# Fitting a minibinder to a streptococcal PTS EIIA protein

The starting design is a 72-residue minibinder that lays a sheet of strands against its target, a PTS EIIA type-2 domain-containing protein from Streptococcus. The target sequence may represent just one domain.

Target: MGDKFYEIYLNQNLLSRDDVYQFLAEKINKRTGLTKVNILSKFRLRESKGNIQIAEKVVFPHFIADKADNSFMILRLQKPIEEWSETISDISLIVAMTAKGDLTLAEKQTFAHFIRRLASKDFLEDLLTLNESNLRTILNEEE

Starting binder: MEEEKDFEPDLRIVKKDDELYPIFFEKDKSGNFYVLVIRVKGDKAYQYAKQYKTAEDVFKFDIDDFEFKEEN

In silico complex, binder last:
Amino acid sequence: MGDKFYEIYLNQNLLSRDDVYQFLAEKINKRTGLTKVNILSKFRLRESKGNIQIAEKVVFPHFIADKADNSFMILRLQKPIEEWSETISDISLIVAMTAKGDLTLAEKQTFAHFIRRLASKDFLEDLLTLNESNLRTILNEEE
Amino acid sequence: MEEEKDFEPDLRIVKKDDELYPIFFEKDKSGNFYVLVIRVKGDKAYQYAKQYKTAEDVFKFDIDDFEFKEEN
Repeated sequence: MGDKFYEIYLNQNLLSRDDVYQFLAEKINKRTGLTKVNILSKFRLRESKGNIQIAEKVVFPHFIADKADNSFMILRLQKPIEEWSETISDISLIVAMTAKGDLTLAEKQTFAHFIRRLASKDFLEDLLTLNESNLRTILNEEE
Repeated sequence: MEEEKDFEPDLRIVKKDDELYPIFFEKDKSGNFYVLVIRVKGDKAYQYAKQYKTAEDVFKFDIDDFEFKEEN
């Protein structure tokens, strides 16, 4: 998968879930045909359907939409968000995913391979600690 | 008030037994609804699909009720 599949944002000073969703919505809006309102609605809708926490310190907000692109956004916070929601606390890493509505099987398998990596504590520790250059190296190894 | 009347593709991530499963919710050209679950083992990906008659039924899918049948 090419380098356009990943976006990396380190040391971000975002203090709440709403700050994170606004940040993500701005970036996604700039590269897609989705409005910020629709993006915020999609993230909030996903969370209403179930817990987005996949590991200690890590949440995985995501959605599929017809006008979206395929993307993973790796967002590391400067300071943890202590209370993300009533049920989620102490978040330092946000891995956000968007996907277009007409994924091919090969594209779905690519997403599945990356999503499997998110179950690895070593991989998540790398996402929490490595500098951007090293992050790009480990992300490109899965191609 | 406002209900989703048209089916839209959806993705859910379910954690089970320390693994993460992407679950794709789709509609085919004939109007059938599918759940597609992809399980990754090493470098291989396995797909499992189940068909449903209505969109409401497809969104009631629970990974705990799903049994993988593998033949390699």

On the binder's first strand, Leu11 makes a backbone hydrogen bond to target His62, while Ile13 rests against target Phe60, His62 and Ile115. The binder's other strands cover a helical stretch running from target Leu105 to Ala119. Binder Glu8, Asp10 and Glu26 form salt bridges with target Lys42, Lys49 and Lys108, respectively.

Every structure and every shift in binding described here is computed, and none has been checked by experiment. Each step makes substitutions in the current lead, the best binder so far, and is compared with it. Only a variant that ranks higher is carried forward.

## 1. What does p.Ile13Lys/Lys15Ala do on the first strand?

Result: Predicted affinity decreases sharply, and no reliable binding pose emerges. Lysine brings a charge to where Ile13 meets target Phe60 and Ile115, a likely mismatch. Alanine also cannot supply Lys15's hydrogen bond to the backbone of target Ile54.

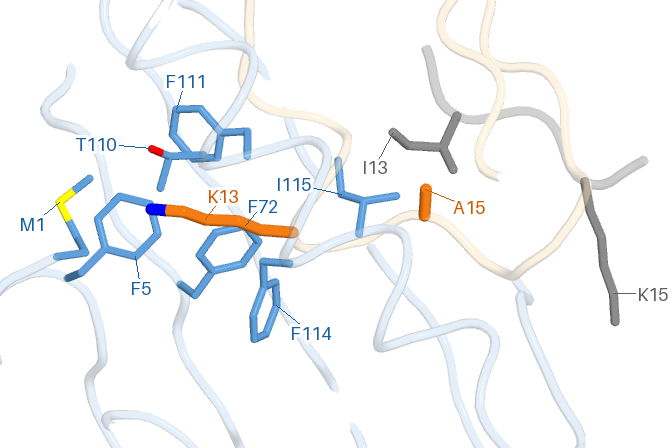
The p.Ile13Lys/Lys15Ala variant is overlaid on the earlier pose near target Phe111, Phe114 and Ile115, with old side chains gray, new ones orange and target residues blue. The close-ups each come from a single predicted structure, whose polar contacts are dashed; only those that persist from model to model count as bonds in the text.

## 2. How does p.Asp10His/Arg12Ala/Phe24Met fare?

Result: It ranks far lower, with no dependable pose. The substitutions remove the acid that pairs with target Lys49 and the ring that lies against target Leu103 and Lys108. Either loss could matter, whereas binder Arg12 only grazes the target to begin with.

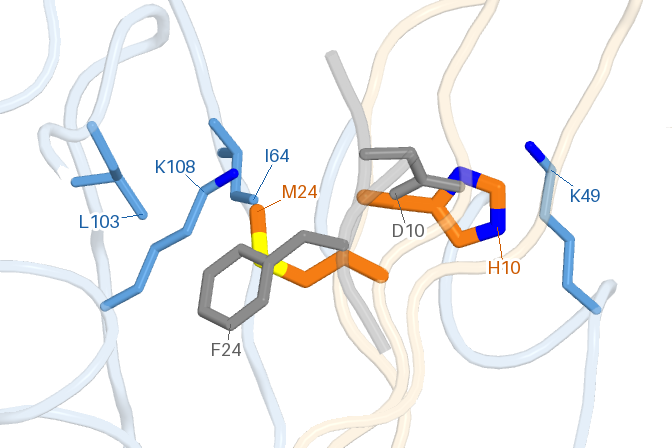
The p.Asp10His/Phe24Met substitutions appear with target Lys49, Ile64, Leu103 and Lys108.

## 3. What follows from p.Leu11Arg/Val40Leu?

Result: Predicted affinity decreases greatly, and the binder's placement becomes uncertain. Leu11 normally nestles against target His62, Ile64 and Met97, a largely nonpolar site that probably suits arginine poorly. The effect of lengthening binder Val40, beside target Ala112, cannot be separated out.

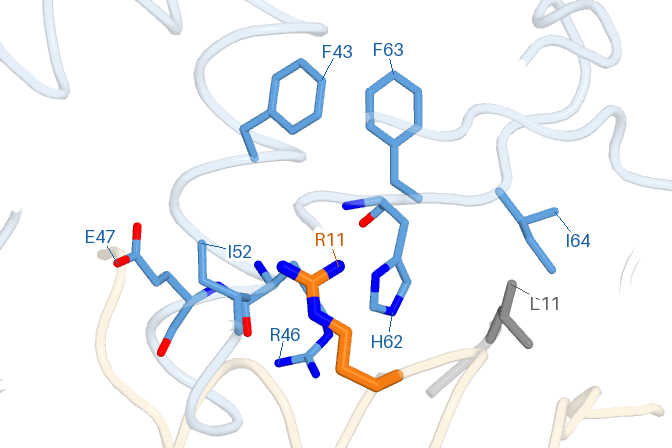
The p.Leu11Arg variant is superimposed on the earlier pose near target Arg46, His62, Phe63 and Ile64.

## 4. Where does p.Lys15Leu/Phe24Trp/Leu36Tyr/Gly42Tyr rank?

Result: This variant ranks lower. Trp24 extends its reach to target Ile64 and Phe111, but Tyr36 merely keeps the contact with target Lys108, and Tyr42 finds no stable partner. Leu15 gives up the hydrogen bond to target Ile54, which may offset any benefit from the larger rings.

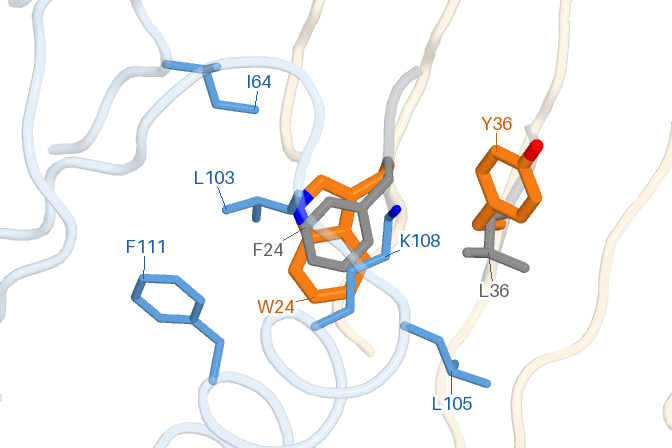
The p.Phe24Trp/Leu36Tyr substitutions are drawn among target Ile64, Leu103, Leu105, Lys108 and Phe111.

## 5. What happens with p.Met1Ser/Val40Phe/Ala45Glu?

Result: Predicted affinity increases, making this the current lead. Phe40 covers target Ala112, His113 and Arg116 as valine did, but with a broad, flat ring, and Glu45 adds a hydrogen bond to target Gln109. Both are plausible contributors, while Ser1 makes no lasting contact. The backbone hydrogen bond to target Arg116 moves from binder position 40 to Gly42, and Leu11 loses its bond to target His62.

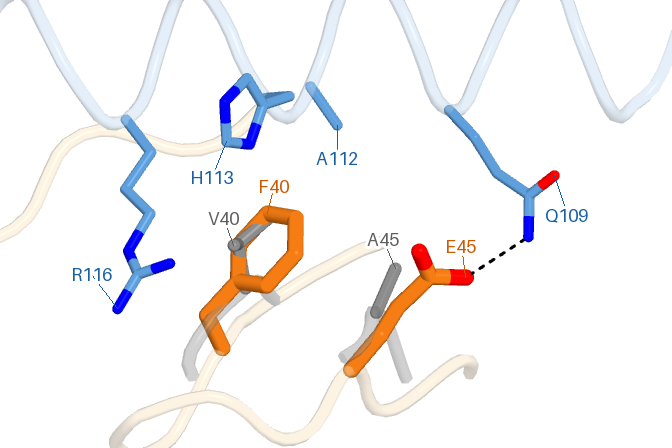
The p.Val40Phe/Ala45Glu substitutions face target Gln109, Ala112, His113 and Arg116.

## 6. How do the smaller side chains of p.Ile13Val/Phe24Leu compare?

Result: The pair ranks lower. Val13 keeps its packing partners and gains backbone hydrogen bonds to target Arg46 and His62. However, Leu24 falls short of target Leu103, and binder Pro22 and Ile38 shed contacts with the target helix, suggesting a looser fit there.

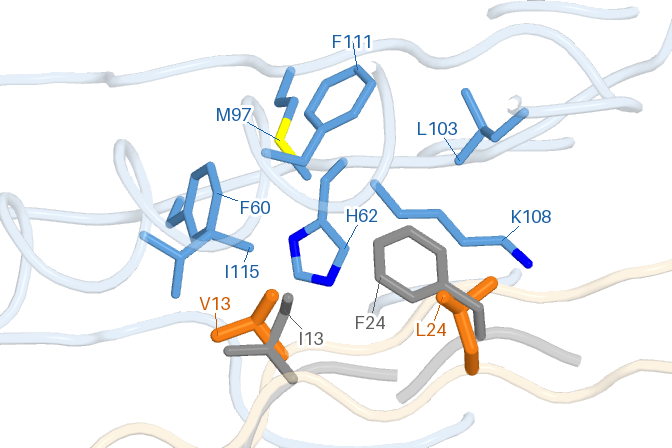
The p.Ile13Val/Phe24Leu substitutions are shown with target Phe60, His62, Leu103, Lys108 and Ile115.

## 7. What comes of p.Pro9Asp/Glu19Ala/Leu20Ser/Tyr21Arg?

Result: Predicted affinity decreases steeply, leaving no trustworthy pose. Small, polar serine is unlikely to replace Leu20 against target Ile54, Ile115, Leu118 and Ala119. Aspartate also puts a charge where Pro9 meets target Ile64. Binder positions 19 and 21 have little contact to lose.

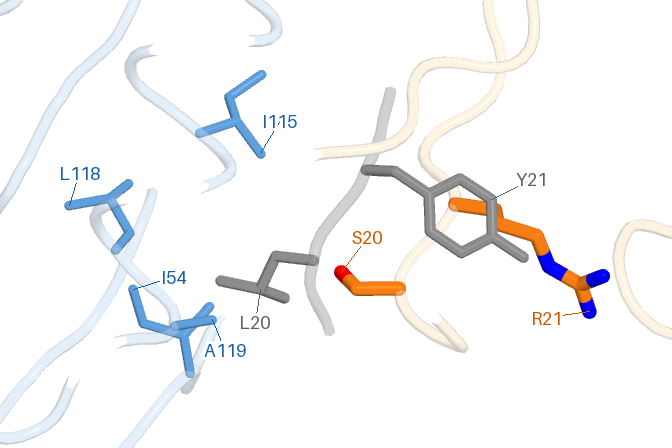
The p.Leu20Ser/Tyr21Arg variant is laid over the earlier pose beside target Ile54, Ile115, Leu118 and Ala119.

## 8. What is the effect of p.Ile13Leu/Leu20Met/Phe40Gln?

Result: It ranks much lower. Leu13 loses target His62, and Met20 loses target Leu118. Gln40 forms a hydrogen bond to target Arg116 but leaves Ala112 and His113 on that helix uncovered. The new polar contact seems a poor trade for so much packing.

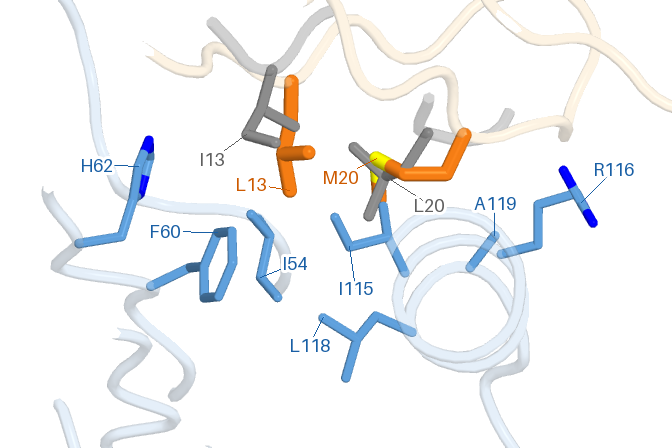
The p.Ile13Leu/Leu20Met substitutions appear beside target Ile54, Phe60, His62, Ile115 and Leu118.

## 9. How does the binder respond to p.Glu19Asn/Ile38Leu/Phe40Trp?

Result: There is a large decrease in predicted affinity. Asn19 stays peripheral, and Leu38 keeps isoleucine's partners. Trp40 misses target His113, and binder Leu20 slips off target Ile115. The bigger ring may fit awkwardly, though these modest shifts do not fully explain the drop.

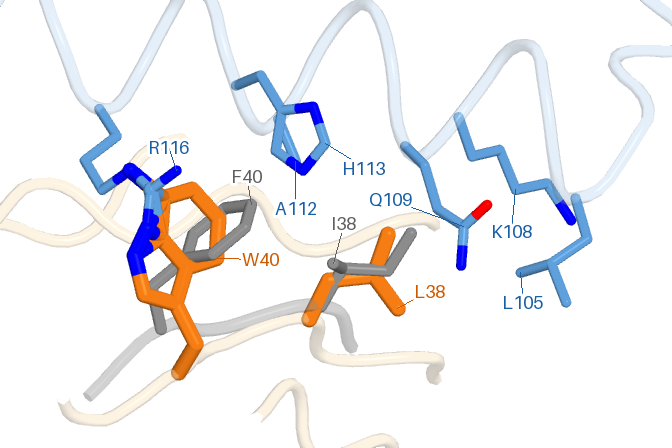
The p.Ile38Leu/Phe40Trp substitutions lie along target Lys108, Gln109, Ala112, His113 and Arg116.

## 10. What does p.Leu11Val/Ile13Met/Pro22Phe/Phe40Ile change?

Result: The variant ranks far below the current lead. Phe22 reaches target Met97 and Phe111, but Val11 loses target Met97, Met13 leaves target Ile115, and Ile40 leaves target Ala112 and His113. Although every replacement is hydrophobic, their shapes appear to disturb the shared packing.

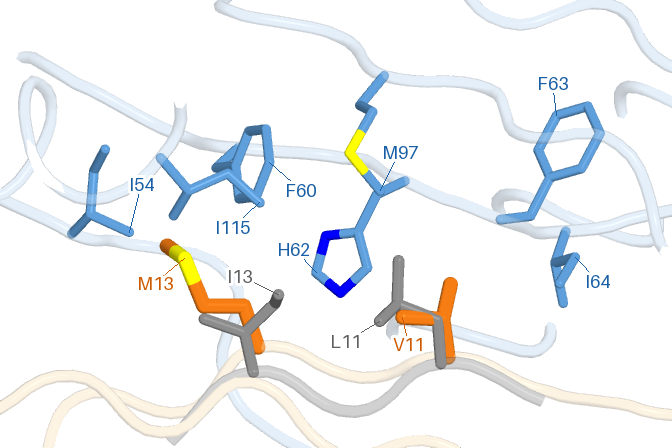
The p.Leu11Val/Ile13Met substitutions are drawn with target Phe60, His62, Ile64, Met97 and Ile115.

## 11. Where does p.Pro22Val/Gln47Leu land?

Result: It ranks higher and becomes the current lead. Val22 keeps proline's contacts with target Ala112 and Ile115, and valine generally suits a strand better. Leu47 settles against target Leu105, which glutamine only brushes in the previous lead.

Binder Leu11 regains its backbone bond to target His62 and trades target Ile64 for Ile115. Binder Leu20 shifts toward target Arg116, and Asp10 loses its salt bridge. Neither substitution can take sole credit.

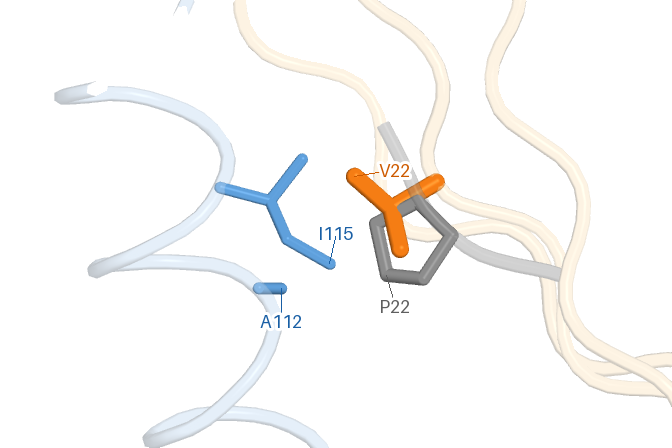
The p.Pro22Val substitution sits beside target Ala112 and Ile115.

## 12. What happens under p.Glu8Lys/Leu11Met/Leu20Val/Phe24Ala?

Result: Predicted affinity decreases drastically, and no convincing pose is found. Alanine removes the ring that covers target Leu103 and Lys108, while binder Lys8 may be repelled near target Lys42. Reshaping the packing residues at binder positions 11 and 20 could add to the cost.

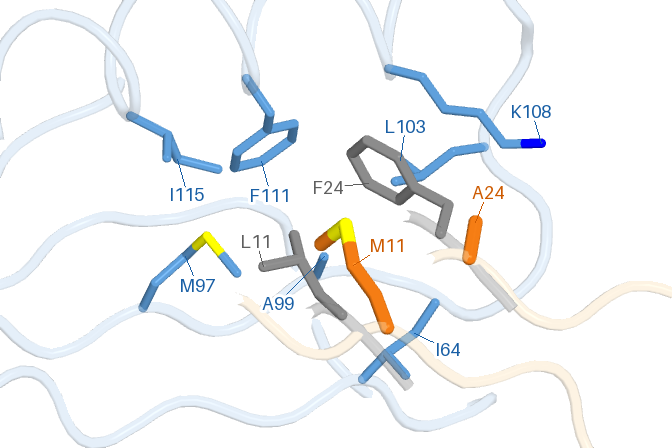
The p.Leu11Met/Phe24Ala substitutions are shown among target Ile64, Met97, Leu103, Lys108 and Ile115.

## 13. How does p.Leu11Met/Glu26Thr/Ile38Thr/Phe40His compare?

Result: This combination ranks much lower. Met11 keeps leucine's packing, but Thr26 reduces the salt bridge with target Lys108 to a hydrogen bond. Thr38 retains only target Ala112, His40 retains only target Arg116, and binder Glu45 loses its bond to target Gln109. Thinner coverage of the helix is the likely problem.

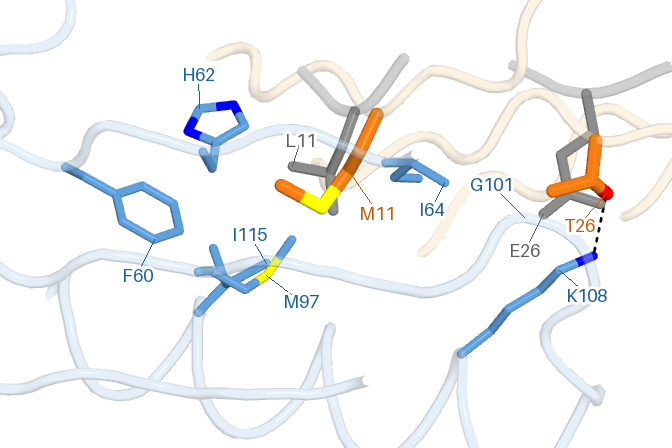
The p.Leu11Met/Glu26Thr substitutions appear with target Phe60, His62, Met97, Lys108 and Ile115.

## 14. What does p.Ile63Val/Asp65Asn/Glu67Lys do in a loop?

Result: Predicted affinity is essentially unchanged, so the current lead stays. None of these binder positions has a persistent target contact before or after, which probably explains why even a charge reversal is tolerated.

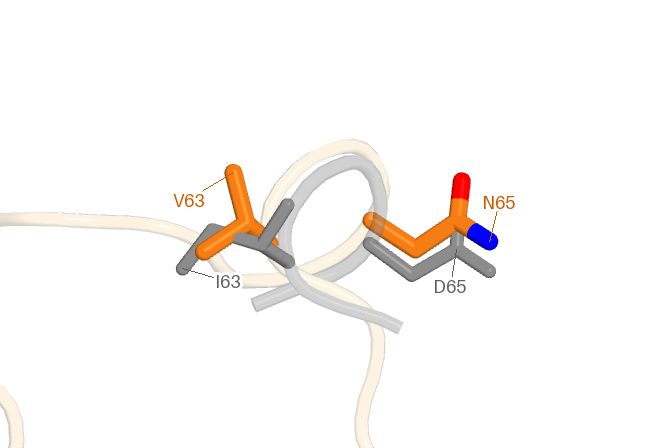
The p.Ile63Val/Asp65Asn substitutions have no target residue close enough to draw.

## 15. What follows from p.Leu20Tyr/Val22Glu/Asp43Glu/Glu45His?

Result: Predicted affinity decreases substantially. Tyr20 spreads across target Ile54, Ile115, Leu118 and Ala119, and Glu43 gains a backbone bond to target Arg116. But Glu22 loses target Ala112 and sets a charge against nonpolar Ile115 nearby, probably at a cost. His45 also forfeits the hydrogen bonds to target Gln109 and His113.

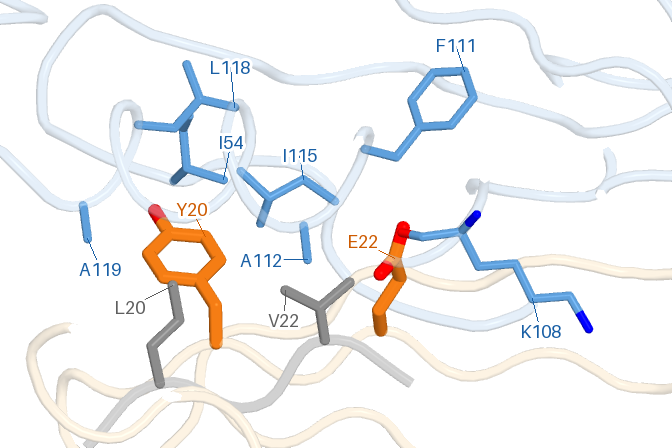
The p.Leu20Tyr/Val22Glu substitutions face target Ile54, Ala112, Ile115, Leu118 and Ala119.

## 16. How does p.Phe40Ile/Glu45Ser/Leu47Glu fare?

Result: It ranks far lower. Ile40 holds only target Arg116, Ser45 no longer bonds to target Gln109 or His113, and Glu47 leaves target Leu105. These substitutions together appear to loosen the binder along the helix, and its Leu11 also loses the backbone bond to target His62.

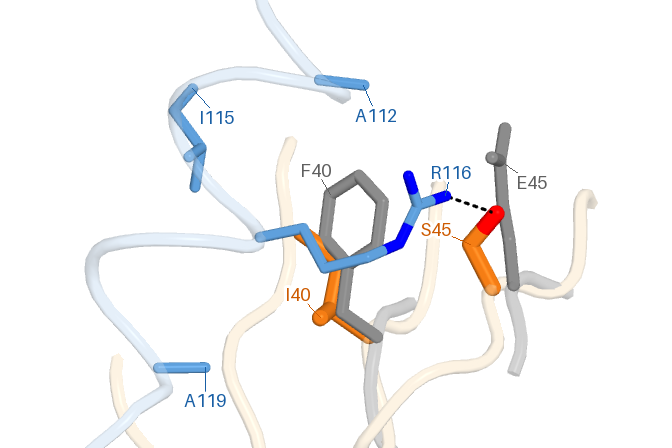
The p.Phe40Ile/Glu45Ser substitutions are shown with the old binder overlaid on the new pose, near target Ala112, Ile115, Arg116 and Ala119.

## 17. What is the effect of p.Ile23Leu/Phe25Leu/Lys27Arg/Phe66Tyr?

Result: Predicted affinity increases, and this variant becomes the current lead. None of the substituted residues stays in contact with the target. Elsewhere, binder Asp10 now rests against target Arg46, and binder Leu11 gains a backbone hydrogen bond to it. A subtle adjustment of the binder's sheet is possible, but the contacts do not establish the cause.

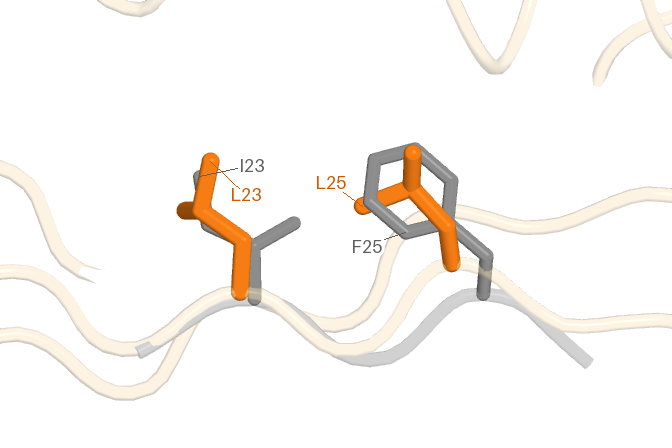
The p.Ile23Leu/Phe25Leu substitutions are shown with no target residue near enough to include.

## 18. What comes of p.Glu8Asn/Leu20Ala?

Result: Predicted affinity decreases. Neutral Asn8 replaces the salt bridge to target Lys42 with a hydrogen bond, while Ala20 hardly reaches target Arg116 and Ala119. Binder Leu11 also loses its bond to target Arg46. Weaker charge pairing and reduced packing may both contribute.

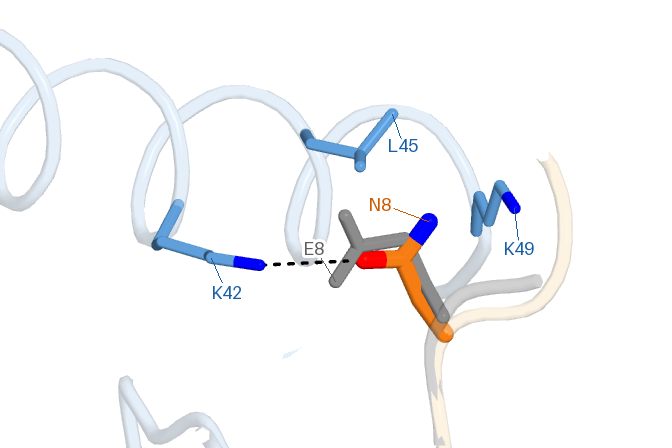
The p.Glu8Asn substitution is drawn with target Lys42, Leu45 and Lys49.

## 19. Where does p.Leu47Glu/Phe59Leu rank?

Result: It ranks about level with the current lead, which is retained. Glu47 still lies against target Leu105 and takes over the hydrogen bond to target Gln109 from binder Glu45. Leu59 gives up only a glancing contact with target Lys49. Glutamate is tolerated at 47 here, suggesting that the drop in step 16 owes more to the accompanying substitutions.

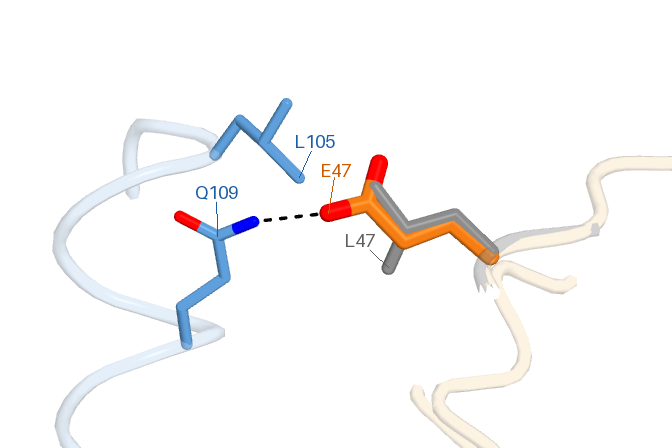
The p.Leu47Glu substitution sits beside target Leu105 and Gln109.

## The final design

The best design overall comes from step 17 and also carries the substitutions from steps 5 and 11. It ranks far higher than the start and has a confidently predicted interface.

Final binder: SEEEKDFEPDLRIVKKDDELYVLFLERDKSGNFYVLVIRFKGDKEYLYAKQYKTAEDVFKFDIDDYEFKEEN

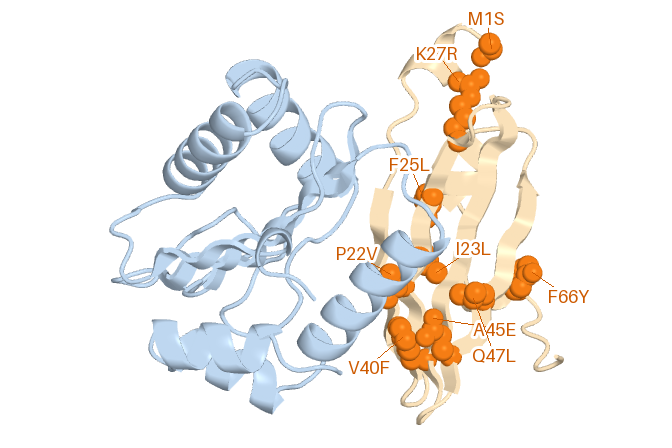
The whole final complex shows the target in pale blue and the binder in pale orange, with side chains that differ from the start as orange spheres.

## What this target wants

The predictions favor a hydrophobic sheet face with polar contacts around its rim. Since every step combines substitutions, individual preferences remain inferences.

On the binder's first strand, they favor Leu11 and Ile13 against target Met97, Phe60 and Ile115, with backbone bonds from Leu11 to target Arg46 and His62. Along the target helix spanning Lys108 to Ala119, they favor binder Leu20, a compact Val22, Phe24, Ile38 and Phe40. Every replacement of Phe40, larger or smaller, belongs to a variant that ranks far lower.

At the rim, the modelled interface pairs binder Glu8, Asp10 and Glu26 with target Lys42, Arg46 and Lys108, respectively. Binder Glu45 hydrogen-bonds to target Gln109 and His113, while position 47 accepts leucine or glutamate beside target Leu105.

The predictions argue against charges at binder positions 11, 13 and 22, against shrinking Leu20 or Phe24, and against trading packing at 38 and 40 for polar groups. Extra bulk alone is no dependable route to higher predicted affinity.